# Fitting a helical minibinder to a YCII-related domain

The site on this YCII-related domain-containing protein posed a problem of mixed chemistry. Its helices and an adjoining loop displayed methionines, alanines and aromatic rings among lysines and acidic residues. A partner had to cover the nonpolar surface while leaving nearby polar groups either paired or in water.

Target sequence: MNKYLVIYHAPVSAVKAMASATDEEKAAAMQPWFAWKEEMGEHLLDMGSPLFGGLKLNDNGTAVASQKEVTGYSMIQAASYDQAKELLIGHPHLRNGACEIEVHEAISM

Starting minibinder, 90 residues long: SEEEEEIVRRLRSILNLFNEEERKIVRESLKELKRAPEKDLQEVLVRVFRSASGFSEEMQIYFFFLLFDIVMALLNKSIISRLIEYLESQ

Folding the sequences together gives this model.
């Protein structure tokens, strides 16, 4: 099994749309994520966390706001990139067409 | 566990973003989630989001992600209790 970092991207507009959703819509939005968590079983190493206020660091020691629109992460395990991709098909984050997922192997050292 | 400690640290950092009035609402919401049977989770979440309807757009986003993390931690009662204790110590 190989480990993969899953990076969630969402534009500010998608995040704001979630904040303006009805109370019922907000509550319902969590169920598809919970269902995905259950489907992953042992493939899910770390559900991760939302990420806010990211910084881009430069070589002179200054920092600016990140423009990469990173909003969360998870860690998964799979036999290959192909399997990692299959495990992410139909992921709830991708239901919004403006949202994206990246997956990167974390090489064991 | 080390995983629970890390989750609690992250959630405390989110709690620090709320002002005194907002923390009162958050504290009562956490108490309701702690008491709730899992079968009632959707109804409890609707009531909890409704109680925060006066929050700014930014604070509603933070509140959503706080609750998201708690739900994904399977409503871990130890984590919820530790957050309530943290808020009461303020």
């Amino acid at each position: 099994m190989n480990k993969y970092l899953v990076i969630y991207h969402a534009p500010v507009s998608a995040v704001k749309a979630m904040a303006s959703a009805t109370d019922e819509e907000k509550a319902a939005a969590m169920q598809p994520w919970f269902a995905w968590k259950e489907e992953m079983g042992e493939h899910l190493l770390d559900m991760g966390s939302p990420l806010f206020g990211g910084l881009k660091l430069n070589d002179n020691g200054t920092a600016v706001a990140s423009q990469k629109e990173v909003t969360g992460y998870s860690m998964i395990q799979a036999a290959s990139y192909d399997q990692a991709k299959e495990l992410l098909i139909g992921h709830p984050h991708l239901r919004n067409g403006a949202c994206e997922i990246e997956v990167h192997e974390a090489i064991s050292m | 566990s080390e995983e629970e400690e890390e989750i609690v640290r992250r959630l405390r950092s989110i709690l620090n973003l709320f002002n005194e009035e907002e923390r009162k609402i958050v504290r009562e919401s956490l108490k309701e989630l702690k008491r709730a049977p899992e079968k009632d989770l959707q109804e409890v979440l609707v009531r909890v989001f409704r109680s925060a309807s006066g929050f700014s757009e930014e604070m509603q986003i933070y509140f959503f992600f706080l609750l998201f993390d708690i739900v994904m931690a399977l409503l871990n009662k130890s984590i919820i209790s530790r957050l309530i204790e943290y808020l009461e110590s303020q």

Each design was made from the best one so far, called the parent. All structures and binding outcomes came from computation rather than experiment.

## Design 1: V46F

V46, on the binder's third helix, rested against target D23 and E24. Replacing it with phenylalanine was predicted to be severely damaging. The ring met the same residues, while binder R50 lost its salt bridge to E24. A bulky aromatic group probably fitted poorly against this acidic patch.

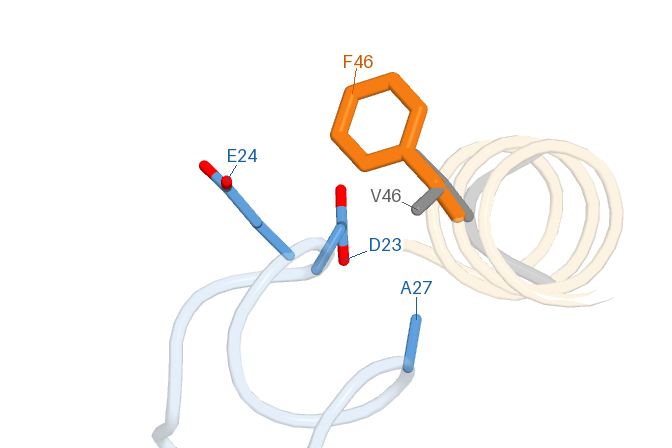
V46F beside target D23, E24 and A27, with the old side chain gray, the new one orange and target residues blue. Dashes in these pictures mark polar contacts in a single prediction; the description keeps to bonds found in a majority of the models.

## Design 2: R10Q/E57D

Binder R10, on the first helix, hydrogen-bonded to target S49, and E57, on the fourth, lay against target K16. Shortened to glutamine and aspartate, the pair underperformed in silico. Q10 made no lasting contact, and D57 shifted to target A19. Lost reach was a plausible cause, though neither substitution was tested alone.

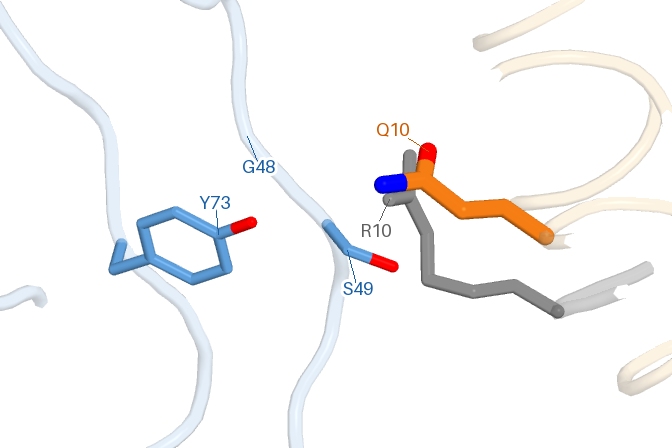
R10Q near target G48, S49 and Y73.

## Design 3: F49Q/I61E

Binder F49 covered target D23, K26, A27 and M30, while binder I61 sat among target V15, M18, A19 and F52. With glutamine and glutamate in their places, the design came out far behind in the prediction. No reliable binding arrangement emerged. Removing nonpolar surface and bringing a charge into an oily cluster probably undermined the core of the interface.

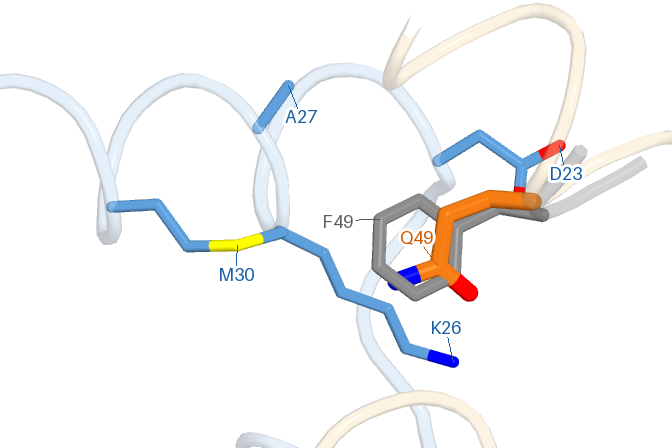
F49Q with target D23, K26, A27 and M30.

## Design 4: Q42H

On the third helix, binder Q42 hydrogen-bonded to the backbone of target A27. Histidine here made the design less likely to bind, by the model. H42 bonded to target E24 instead and touched A27 and A28, while binder R50 lost its bridge to E24. The rigid ring seemingly could not reproduce glutamine's backbone bond.

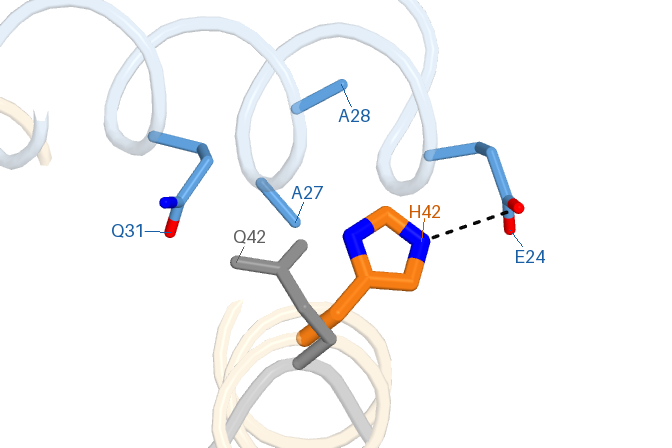
Q42H among target E24, A27, A28 and Q31.

## Design 5: E6R/F65G

Binder E6, on the first helix, had no steady partner, whereas F65, on the fourth, lay against target P50 and F52. Substituting arginine and glycine was predicted to be advantageous, and this design became the parent.

R6 also lacked a steady partner, and G65 only grazed P50 and F52, but binder F68 now reached P50. Removing the ring may have let the helix settle against the target loop, or the charge reversal may have helped from a distance. The two effects could not be separated.

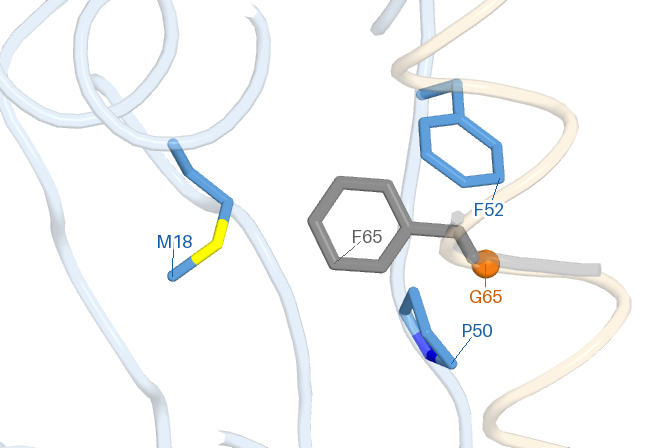
F65G facing target M18, P50 and F52.

## Design 6: L45Q/F64K

Binder L45 touched target A27, and F64 nestled among target M18, K26, A29 and M30. Changing them to glutamine and lysine left the design far less likely to bind, by the model. The binder could not be placed with confidence. Burying a lysine among methionines and beside another lysine was probably costly, although L45Q may have contributed.

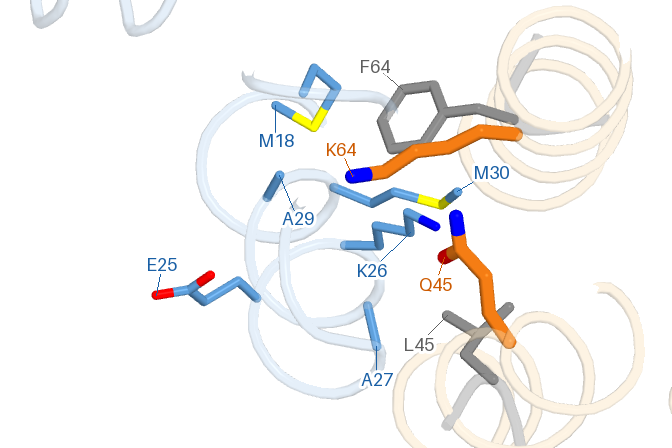
F64K and L45Q laid onto the parent's pose, with target M18, K26, A27, A29 and M30.

## Design 7: D69I

In the parent, D69 on the fourth helix hydrogen-bonded to target S49. The isoleucine variant outperformed it in silico and was carried forward. I69 leaned on target P50, and binder R10 gained a salt bridge to target D46 and a bond to the G48 backbone, although binder F68 lost touch with M30 and P50. A nonpolar neighbor probably suited the proline ring better than a carboxylate, which is costly to strip of water.

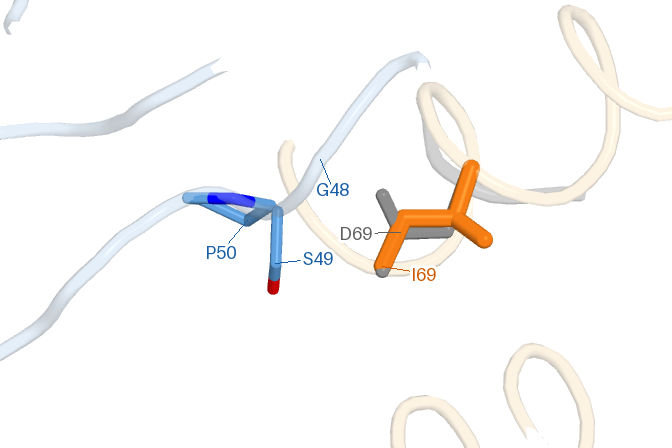
D69I beside target G48, S49 and P50.

## Design 8: L74F

L74, in the loop after the binder's fourth helix, contacted target F34. Phenylalanine was predicted to be tolerated, without advantage, and the parent was kept. The ring extended across target F34, K37 and E38, so wider nonpolar coverage of this partly charged edge apparently added little.

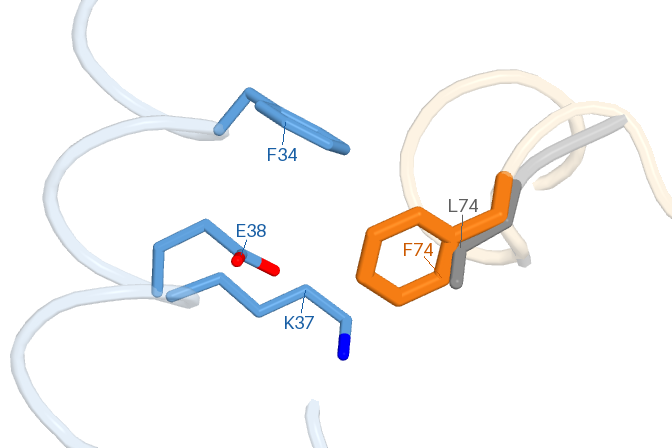
L74F with target F34, K37 and E38.

## Design 9: I79V

I79, on the binder's fifth helix, had no persistent contact with the target. Trimming it to valine left the prediction essentially unchanged, and the substitution was not retained. V79 likewise stayed off the interface, where one methyl group presumably mattered little.

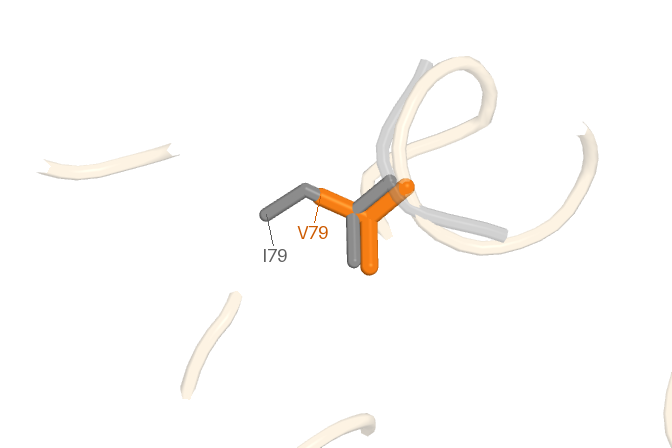
I79V, with no target residue close enough to be drawn.

## Design 10: L74D

Binder L74, still resting on target F34, was next changed to aspartate. This design came out ahead in the prediction and became the parent. D74 formed a salt bridge with target K37, although it also lay near the like charge of E38. The benefit may have come from the new pairing, or simply from ridding the loop of a large, oily side chain.

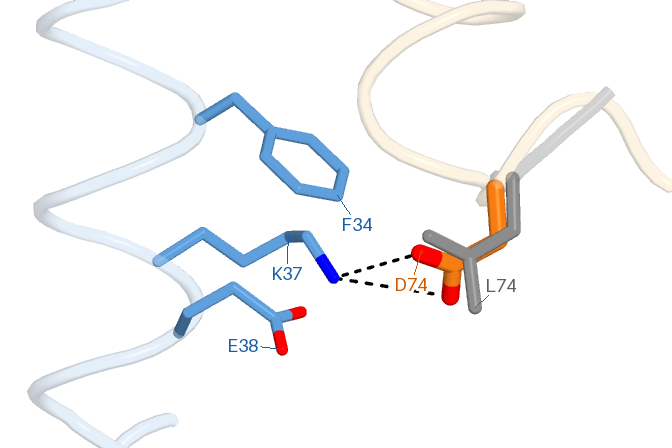
L74D near target F34, K37 and E38.

## Design 11: I69V

Binder I69, which lay against target P50, was shortened to valine. The design drew roughly level with the parent in silico, and isoleucine stayed. V69 preserved the proline contact, suggesting that either branched nonpolar side chain was sufficient.

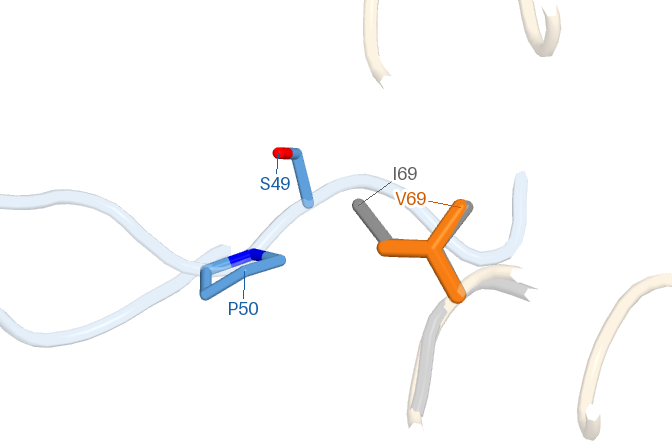
I69V beside target S49 and P50.

## Design 12: K34L/F64Y

Binder K34, on the second helix, made no steady contact, while F64 occupied the patch formed by target M18, K26, A29 and M30. Leucine and tyrosine together were predicted to be tolerated, with no gain, and were not adopted.

L34 remained unengaged. Y64 kept the ring's neighbors except A29 and hydrogen-bonded to the K26 backbone. Binder Q42 also gained a bond to the backbone of target E24, and binder F68 regained M30. Unlike lysine, tyrosine preserved the aromatic surface that this patch appeared to prefer.

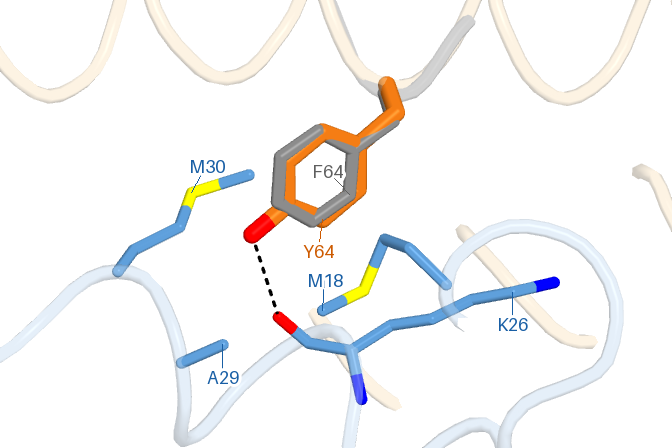
F64Y among target M18, K26, A29 and M30.

## Design 13: R50N

R50, on the binder's third helix, formed a salt bridge with target E24. With asparagine there, the design was about as likely to bind, by the model, and the parent stood. N50 merely brushed target D23. The bridge thus seemed dispensable, so its loss alone was unlikely to explain the results for V46F and Q42H.

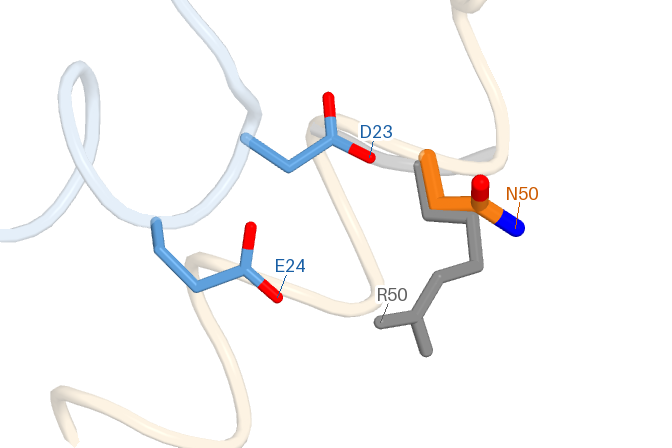
R50N facing target D23 and E24.

## Design 14: Q42R/M72W

Binder Q42 bonded to the backbone of target A27 and A28, and M72 fitted among target M30, W33, F34, K37 and M47. The combination of arginine and tryptophan underperformed by a wide margin in silico.

R42 touched A28 without either hydrogen bond. W72 met target K37, L44 and M47, with a backbone hydrogen bond to K37, but left M30, W33 and F34. Binder R10 and I14 also lost packing against target G48 and F52, respectively. Both replacements may have been too large, though either could have dominated.

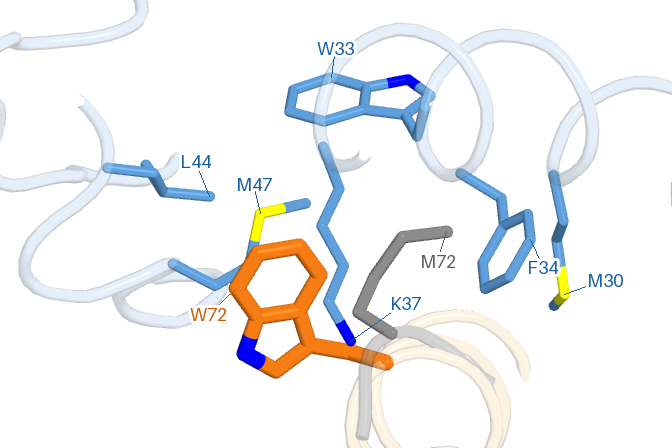
M72W with target M30, W33, F34, K37, L44 and M47.

## Design 15: L45F

On the third helix, binder L45 met the small side chain of target A27. Phenylalanine in its place came out behind in the prediction. F45 kept A27 and added target M30, which binder F68 also regained. These added contacts did not explain the setback.

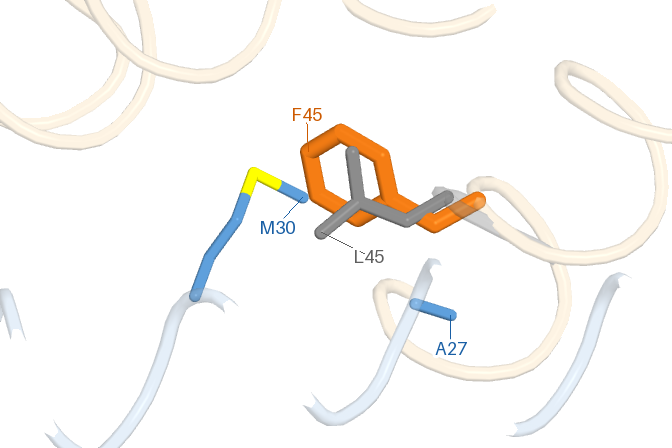
L45F beside target A27 and M30.

## Design 16: F68L

F68, on the binder's fourth helix, lay against target W33 and M47. Leucine performed about equally in silico and was not carried forward. L68 touched target M30 and W33. Binder L17, L45 and V71 picked up target F52, M30 and F34, respectively, while binder M72 released M30 and F34. The nonpolar surfaces apparently could repack around a smaller residue.

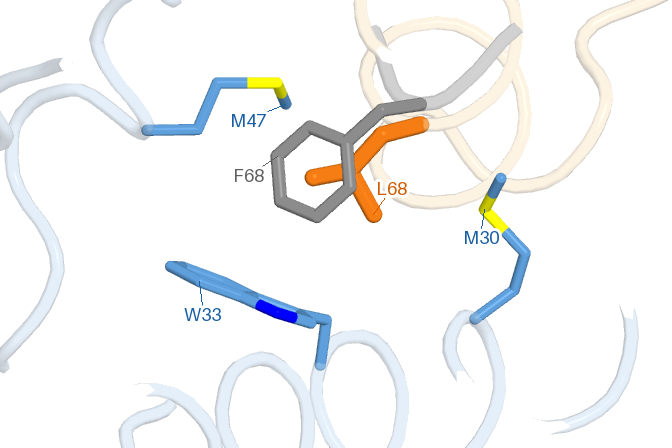
F68L near target M30, W33 and M47.

## Design 17: D74G

Binder D74 paired with target K37 while sitting close to E38. Removing its side chain was predicted to be tolerated, without improvement, so aspartate remained. G74 had no steady contact, and binder M72 lost touch with K37. Since glycine roughly matched aspartate, the earlier gain from L74D probably owed more to removing leucine than to forming a salt bridge.

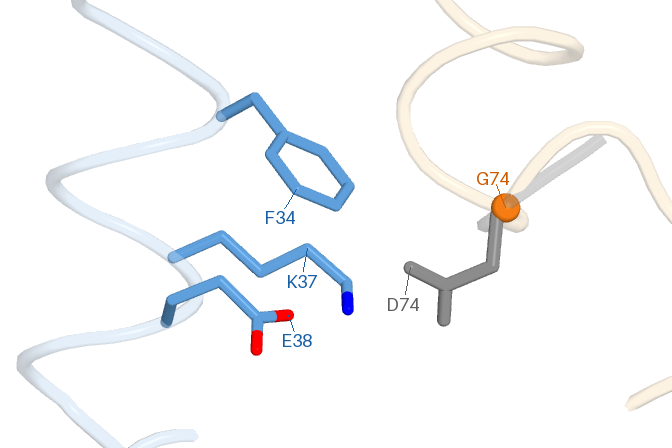
D74G with target F34, K37 and E38.

## The resulting binder: E6R/F65G/D69I/L74D

Design 10 was the best overall. It came out far ahead of the starting minibinder in the prediction, with a confidently modelled interface.

Final sequence: SEEEERIVRRLRSILNLFNEEERKIVRESLKELKRAPEKDLQEVLVRVFRSASGFSEEMQIYFFGLLFIIVMADLNKSIISRLIEYLESQ

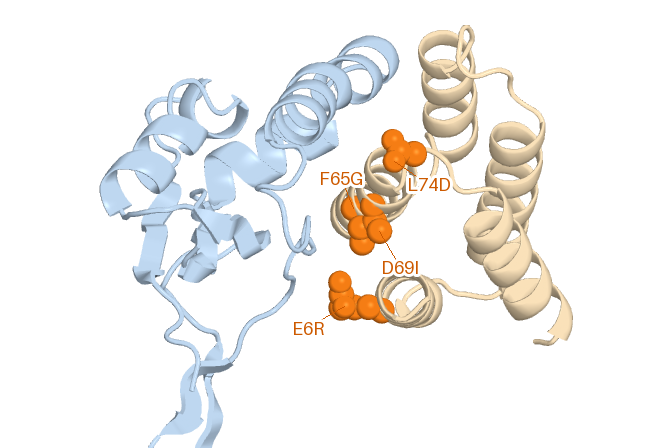
The whole final complex, with the target pale blue, the binder pale orange and side chains that differ from the start as orange spheres.

## What the target asked of a binder

The predictions favored a nonpolar core, with binder F49, I61, F64 and M72 covering the surface around target M18, M30, W33 and F52. Position 64 accepted phenylalanine or tyrosine, and position 68 phenylalanine or leucine. Opposite target P50, the preference was for isoleucine or valine at 69, alongside the glycine at 65 that arrived together with R6.

Around that core, the favored design used Q42 to bond to the target backbone, and R6 and R10 to pair with target D46. Loop position 74 did best with a small residue, aspartate or glycine, and the salt bridges from positions 50 and 74 appeared optional.

The predictions argued against aromatic bulk at binder positions 45 and 46, and against giving up the backbone bonds of Q42. On the evidence of paired substitutions, they also disfavored shortening R10 and E57, placing tryptophan at 72, and bringing strongly polar or charged side chains into the core.